# Mutating a minibinder against endoribonuclease YbeY

The target is YbeY from Candidatus Cloacimonadota, a member of a bacterial enzyme family involved in ribosomal RNA maturation.

Target sequence, possibly one domain of the protein: MNSLELIGETIIPESEQEKIAELICSQEDPEHSYQICVKTVDSETMKHYNKRYRGLNETTDILSFITADLPACAIEERDEEDGFSAKPVRICDIIIDIKRLFQQKGIRTLEEEYRAVLIHGLLHLVGYDHIRSADAEKMNKKEEYYLKQTQGEI

Starting minibinder, 83 residues: GSLPPELRLSEKEFQEVMKKVNKELKKLIEKGELAKSVYVDVKVSKKIAEKVLNYIEEEGDPFLMAYEDKNGDYWVRHAIPKS

The predicted pose of the binder on its target:
């Protein structure tokens, strides 16, 4: 089972974000359990993170990363709490700059832009990237697929 | 912050850790391995590892972790963020 916690301003309900994460993580990487913290931040905070941890003097809309791996058998007494004791756990963060989303959304609603960016970040967590053209094409197709799958009640 | 300044990670100490992190990231880039990497680990002193843990707790920092390995060596782990 995959989980998601939201800290900060809510654009999409936390429960909906968790359902999106469950769909993507379970379909793309059924071998891991993902524990995800989504943090919505202001542009000053995002620029600080980019400068401090990536060496870039600019803001970005999203950062996604894995900070810890827990082995599958690490805590036997906690397997009932998290649902699956046999899977290794990945501790992840997704950081989103809400003001940047508002500025870049164009004709989309803020909710639509947020959903697209959240899906993008989740695909990074499960191993997609867009450094090479072939990888970017594959990731783009997955982004379109999951955007369609999550456009509505899930 | 409730900690005395001498127990806090100074900006100079932080930049020294980041210098080690950036060196390891450069190696991954040169090997073409950055895209498949999720974090890097750099060896530090026990004192620096303890200060990094304090920094993480005080700042709510999600990018860093510090730990002691089986051999008694101390490490700082830096996540590789994707955008």
């Amino acid at each position: 089972m995959n989980s998601l916690e939201l800290i900060g301003e809510t654009i999409i309900p936390e429960s909906e974000q968790e359902k999106i994460a469950e769909l993507i993580c379970s379909q793309e990487d059924p071998e891991h359990s993902y524990q995800i913290c989504v943090k919505t931040v202001d542009s000053e905070t995002m620029k600080h993170y980019n400068k401090r941890y990536r060496g870039l003097n600019e803001t970005t809309d999203i950062l996604s990363f894995i900070t810890a791996d827990l082995p599958a058998c690490a805590i036997e007494e906690r397997d009932e709490e998290d649902g699956f004791s046999a899977k290794p756990v990945r501790i992840c963060d997704i950081i989103i700059d809400i003001k940047r989303l508002f500025q870049q959304k164009g004709i989309r609603t803020l909710e639509e832009e947020y959903r697209a960016v959240l899906i993008h970040g989740l695909l990074h967590l499960v191993g997609y990237d867009h450094i090479r053209s072939a990888d970017a094409e594959k990731m783009n197709k997955k982004e379109e697929y999951y955007l369609k799958q999550t456009q509505g009640e899930i | 912050g409730s900690l005395p300044p001498e127990l806090r990670l100074s900006e100079k100490e932080f930049q020294e850790v980041m210098k080690k992190v950036n060196k390891e990231l450069k190696k991954l880039i040169e090997k073409g391995e950055l895209a498949k990497s999720v974090y890097v680990d750099v060896k530090v002193s026990k004192k620096i590892a303890e200060k990094v843990l304090n920094y993480i707790e005080e700042e709510g920092d999600p990018f860093l972790m510090a730990y002691e390995d089986k051999n008694g060596d101390y490490w700082v782990r830096h996540a590789i963020p994707k955008s």

The site on the target includes a helix bearing Y49, R52, Y53 and R54, a strand running from I62 to D69, and a helix and loop bearing H120, H124 and D129. All structures and binding effects here are model predictions, and experiments might show something different. Each design is made from, and compared with, the best one so far, called the baseline.

## Y39R and K82S

Q: Are Y39R and K82S good or bad for predicted binding?

A: Bad. In the baseline, Y39 on the binder's first strand hydrogen-bonds to target D69. K82, in the binder's tail, lies against target H124 and makes a backbone hydrogen bond with target S64. The mutant cannot be placed reliably, so neither change can be singled out. Both are dropped.

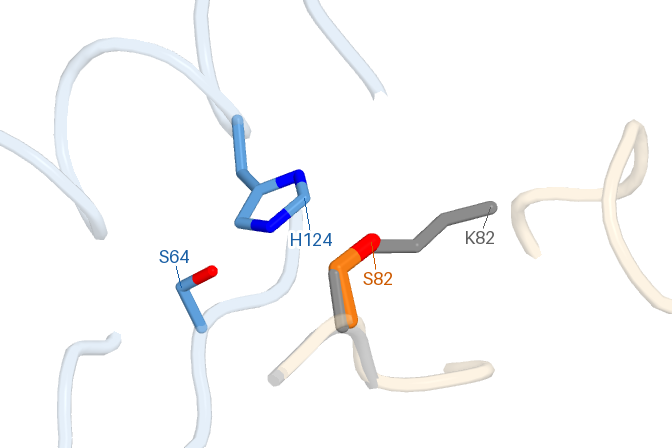
K82S beside target S64 and H124, with the old side chain gray, the new one orange and target residues blue. Only one of the repeated predictions is pictured each time, with dashes for its possible hydrogen bonds; a bond that most other predictions lack is treated as absent in the text.

## F14Y and R77N

Q: I need a binder at least as good as the baseline. Does the F14Y and R77N design clear that bar?

A: No, it is predicted to fall short. F14, on the binder's first helix, rests against target R52 and Y53, while R77 on its third strand only grazes target T67. An added hydroxyl at 14 may suit that packing poorly, but there is no dependable complex to confirm it.

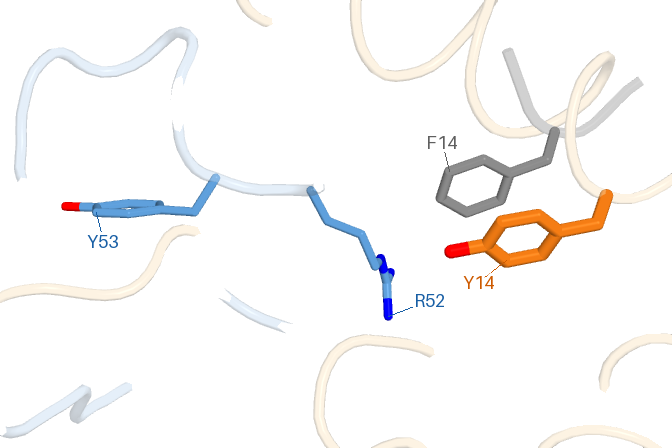
F14Y with target R52 and Y53.

## F63L and P81D

Q: Could you tell me whether F63L with P81D weakens or strengthens the binder's grip?

A: It greatly weakens the predicted grip. The binder's loop residue F63 nestles among target Y49, Y53, L63, F65 and I95, and its tail residue P81 meets target R54, L63 and F65. No reliable binding mode emerges. Losing a ring and adding a charge could both be costly on this largely hydrophobic surface.

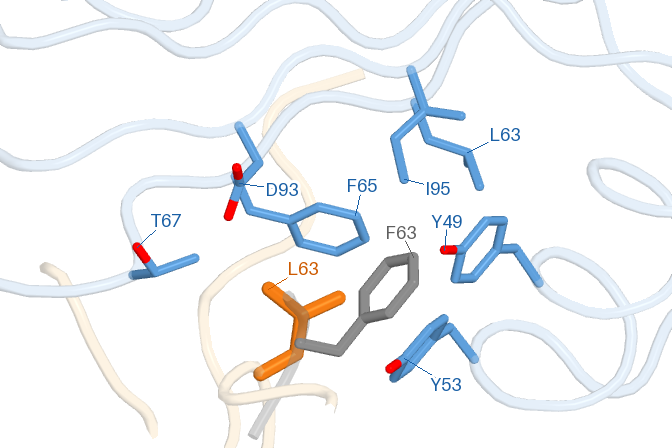
F63L with target residues including Y49, Y53, L63, F65 and I95.

## Y39F and P81I

Q: Good or bad for binding: Y39F with P81I?

A: Good, by a large predicted margin. Without its hydroxyl, binder residue 39 trades the hydrogen bond to target D69 for packing along target I66, T67, A68 and D69. Binder I81 keeps proline's partners, target R54, L63 and F65, and may fill the space better. Binder L34 and A35 also settle against target I131 and D129, respectively. Both mutations enter the baseline, with their separate contributions unknown.

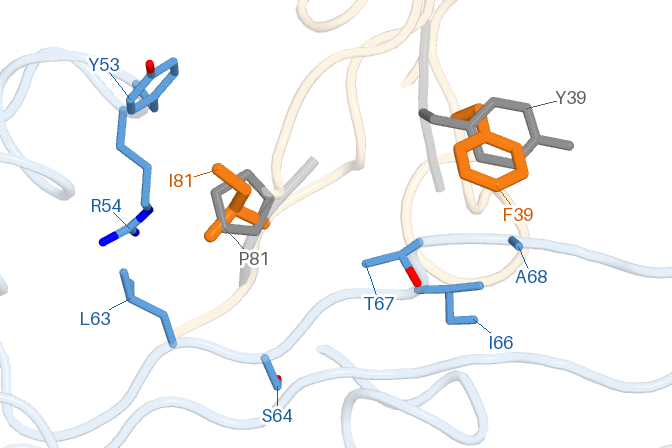
P81I and Y39F with target residues including R54, L63, I66, T67 and A68.

## A35L and I80R

Q: Does the design with A35L and I80R at least match the baseline?

A: No, its computed binding is weaker. In a binder loop, L35 still touches target D129 but lacks the backbone hydrogen bond A35 makes to it. Binder residue 80, which only skims target S64 and F65 as isoleucine, forms a salt bridge with target D129 as arginine. That charge pair may not repay the lost bond and the cost of shedding water.

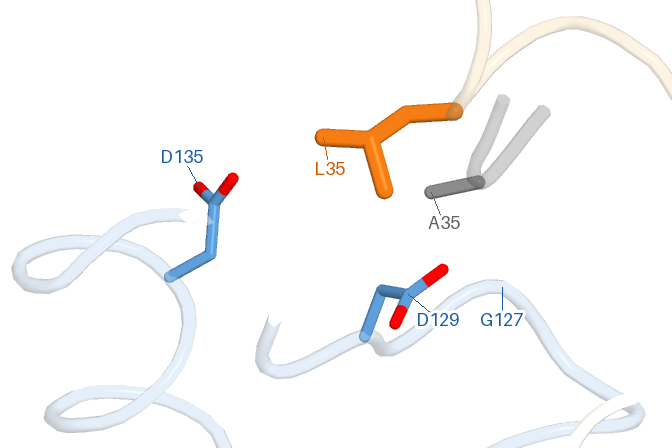
A35L with target G127, D129 and D135.

## F14I and E30R

Q: Do F14I and E30R loosen or tighten the modelled hold on the target?

A: They loosen it greatly. Both sit on the binder's first helix. I14 loses phenylalanine's contacts with target R52 and Y53, and R30 finds no steady partner where E30 only brushes target R132. The salt bridge from binder E11 to target R52 also goes, as does binder F39's contact with target I66. The ring at 14 may help seat this helix.

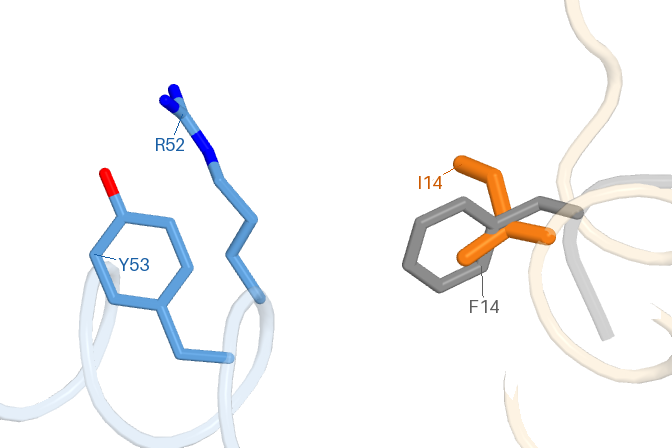
F14I with target R52 and Y53.

## F39H and F63E

Q: Is the pair F39H and F63E good or bad for binding?

A: Bad, the prediction says. Binder H39 has no lasting hold on the target strand from I66 to D69. Binder E63 keeps target Y53 but gives up Y49 and F65. The binder's F14, M18 and Y55 also lose interactions with target Y53. Polar side chains seem poor substitutes for these nonpolar rings.

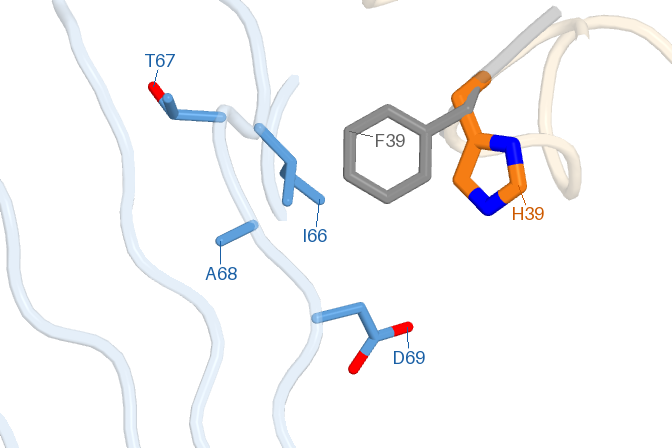
F39H with target I66, T67, A68 and D69.

## V38N and K82R

Q: I want to keep up with the baseline. Does V38N with K82R manage that?

A: Yes, and it is predicted to surpass it. In a binder loop, N38 lies against target I66 as valine does. Binder R82 preserves the backbone bond to target S64 and the contact with target H124. Elsewhere, binder F63 regains target L63, while binder M18 and L34 lose target Y53 and I131. These contacts do not clearly explain the gain. Both mutations are carried forward.

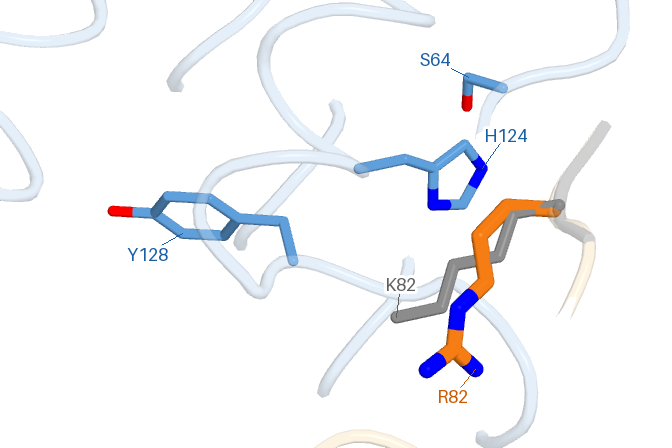
K82R with target S64, H124 and Y128.

## F39Y and H78Y

Q: Would you expect F39Y with H78Y to weaken or strengthen the grip?

A: The computed grip is far weaker. With its hydroxyl restored, binder residue 39 loses steady contact with the target strand. On the binder's third strand, Y78 hydrogen-bonds to the backbone of target Y53, a residue H78 rests against. The binder shifts, its Y55 and D61 lose their hydrogen bonds to target Y53, and D61 approaches target D93, where like charges probably repel.

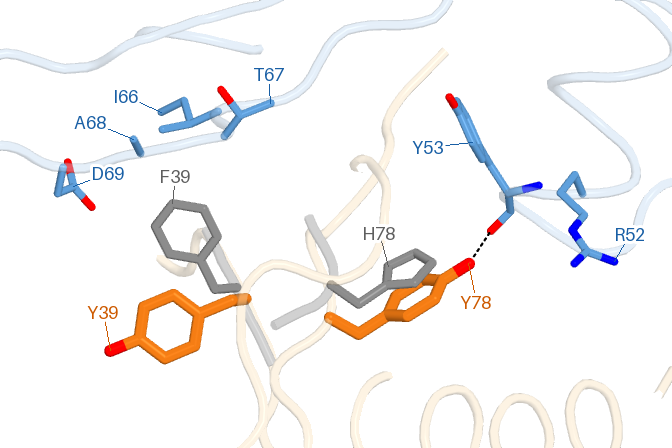
F39Y and H78Y with target R52, Y53 and I66 through D69.

## F14W and F63L

Q: Good or bad for predicted binding: F14W with F63L?

A: Very bad. Binder W14 keeps target R52 and Y53 and adds a hydrogen bond to the R52 backbone, though binder Y55 loses its own bond to that residue. Leucine at binder position 63 reaches target Y53 and F65 but no longer Y49, L63 or I95. An underfilled pocket is a plausible cause, although tryptophan's bulk may contribute.

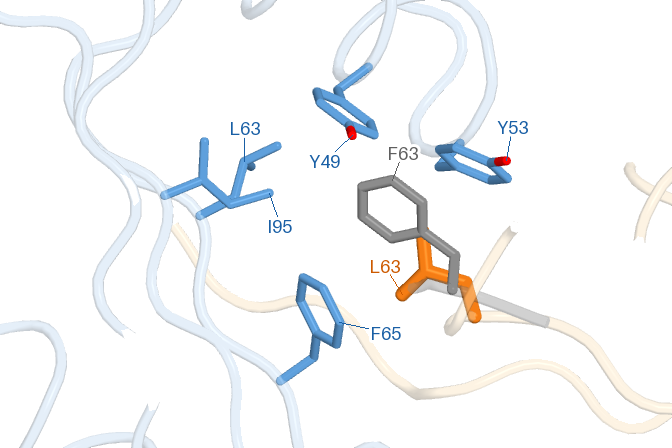
F63L with target Y49, Y53, L63, F65 and I95.

## E11D and F63Y

Q: If the baseline is the bar, does E11D with F63Y clear it?

A: No, it falls far short in the prediction. On the binder's first helix, the shorter D11 loses the salt bridge to target R52, which pairs with binder D61 instead. Binder Y63 retains only target Y53 from its pocket, and binder F14 comes away from the target helix. Both shorter reach and a hydroxyl that is costly to bury may matter.

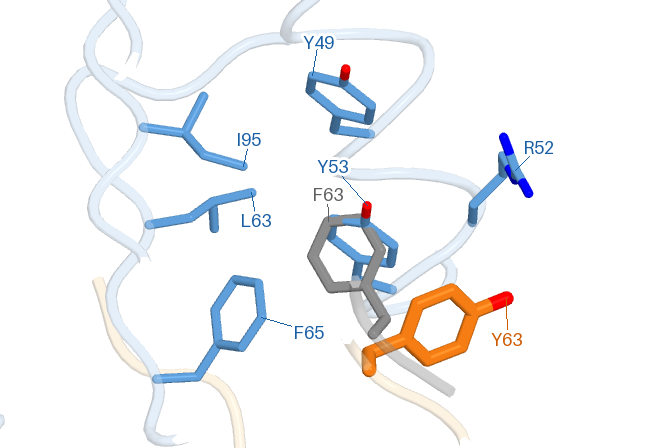
F63Y with target Y49, R52, Y53, L63, F65 and I95.

## A35L and I81F

Q: Could you advise whether A35L with I81F weakens or strengthens binding?

A: It sharply weakens modelled binding. Binder L35 touches target D129, as alanine does. Binder F81 keeps target R54, L63 and F65 and adds Y53, but binder F63 loses target L63. The larger ring may crowd the patch that these two binder residues share, though A35L could also be responsible.

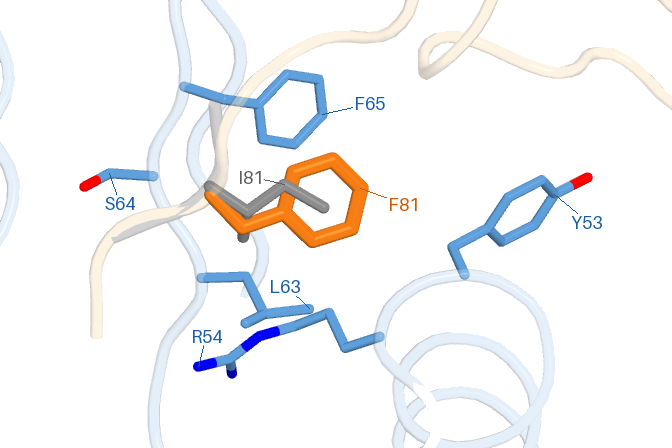
I81F with target Y53, R54, L63, S64 and F65.

## F63A and A79I

Q: Are F63A and A79I good or bad for the expected affinity?

A: Very bad. Alanine removes the binder ring that fills the pocket between target Y49, Y53, L63, F65 and I95. On the binder's third strand, isoleucine adds bulk where A79 meets target F65. The model finds no convincing placement, so a cavity and a clash remain conjectures.

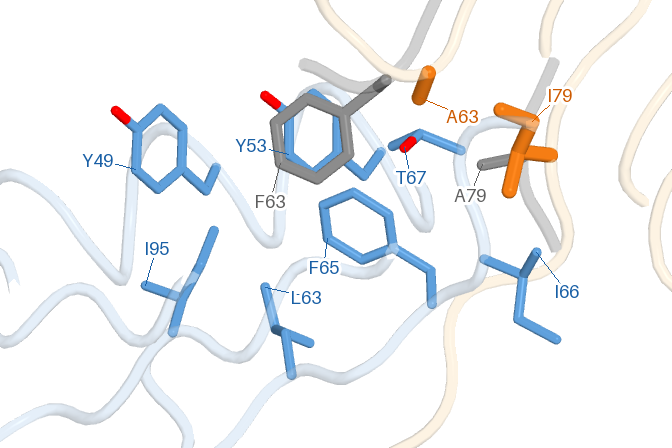
F63A and A79I with target residues including Y49, Y53, L63, F65 and I95.

## D61S and I80V

Q: I need nothing weaker than the baseline. Does D61S with I80V qualify?

A: Yes, its predicted binding is stronger. In a binder loop, S61 keeps the hydrogen bond to target Y53 without aspartate's packing or charge. Binder V80, like isoleucine, hardly meets target S64 and F65. Binder M18 and I81 gain contact with target Y53, and binder L34 with target I131, so the smaller side chains may let the binder settle more closely. Both mutations join the baseline.

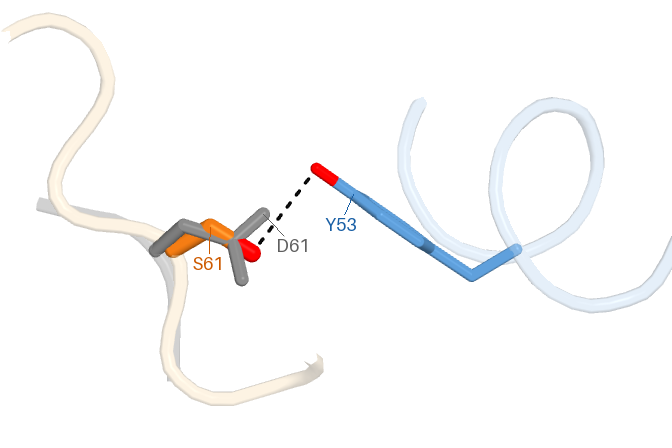
D61S with target Y53.

## F14Y and I81K

Q: Does F14Y with I81K weaken or strengthen the predicted hold?

A: It weakens it greatly. Binder F14 normally lies against target R52 and Y53, and binder I81 against target Y53, R54, L63 and F65. The new contacts are too uncertain to read. Lysine would bring positive charge to a greasy patch beside an arginine, and F14Y may add a penalty of its own.

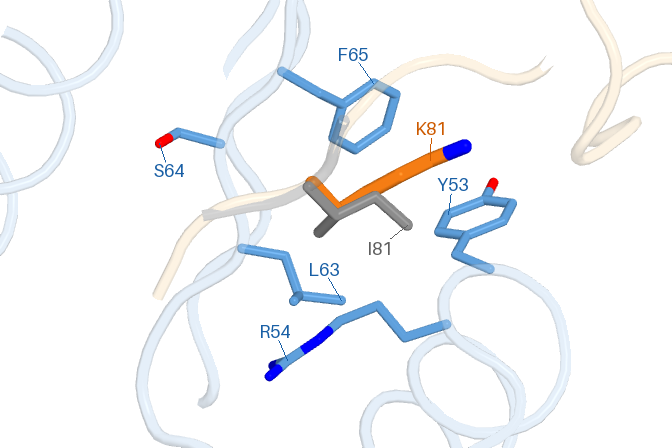
I81K with target Y53, R54, L63, S64 and F65.

## F39V and F63Y

Q: Good or bad for binding: F39V with F63Y?

A: Very bad, as computed. Binder V39 merely grazes target I66, where phenylalanine spans I66 to D69. Binder Y63 contacts target R52, Y53 and F65 but loses Y49, L63 and I95, and binder F14 and M18 part from target Y53. Valine looks too short, and tyrosine's hydroxyl may steer its ring out of the pocket.

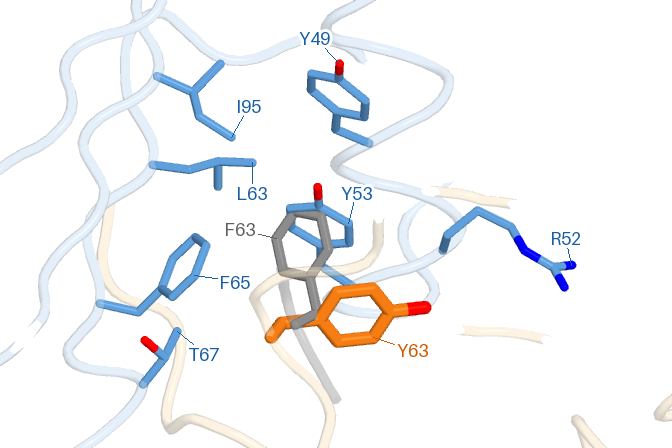
F63Y with target residues including Y49, R52, Y53, F65 and I95.

## F39L and I81E

Q: Is the design with F39L and I81E at least as good as the baseline?

A: No, it is predicted to be far worse. Leucine removes the flat binder ring lying along target I66 to D69. Glutamate puts a charge where binder I81 meets target Y53, R54, L63 and F65. No trustworthy complex results, but the nearby arginine apparently cannot rescue this pair.

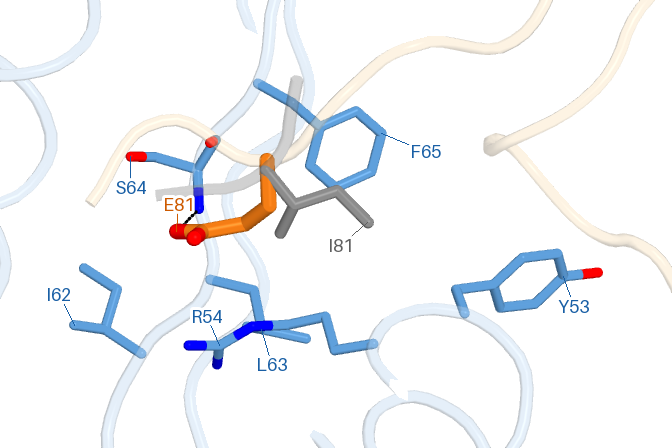
I81E with target Y53, R54, I62, L63, S64 and F65.

## The design with V38N, Y39F, D61S, I80V, P81I and K82R

This combination ranks best overall. Its interface is modelled with confidence, and its predicted binding is far better than the start's.

Final sequence: GSLPPELRLSEKEFQEVMKKVNKELKKLIEKGELAKSNFVDVKVSKKIAEKVLNYIEEEGSPFLMAYEDKNGDYWVRHAVIRS

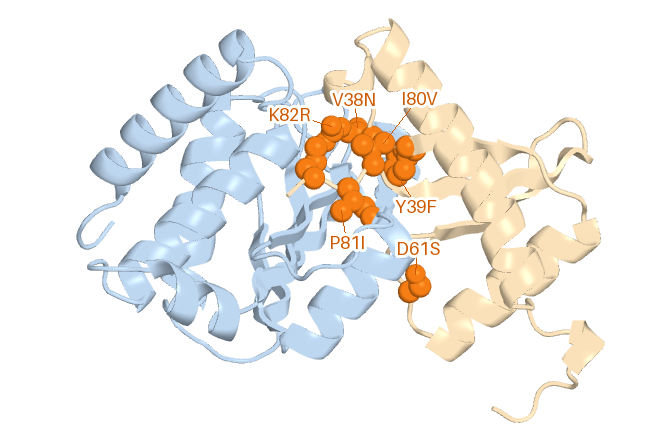
The final complex, with the target pale blue, the binder pale orange and side chains that differ from the start as orange spheres.

## What this target wants from a binder

The predictions favor closely fitted nonpolar side chains, though paired mutations make each preference an inference. Phenylalanine suits binder position 63, in the pocket of target Y49, Y53, L63, F65 and I95. It also suits binder position 39, along target I66 to D69, and 14, against target R52 and Y53. Isoleucine suits binder position 81, over target L63 and F65.

Around that core, the favored design keeps binder E11 paired with target R52, binder Y55 and S61 hydrogen-bonded to target Y53, and the backbone of binder R82 bonded to target S64.

The predictions argue against charge or a large ring at binder position 81, leucine at 35, and smaller, more polar or hydroxyl-bearing replacements at 14, 39 and 63. A new hydrogen bond or salt bridge is no assurance of better predicted binding when existing contacts are lost.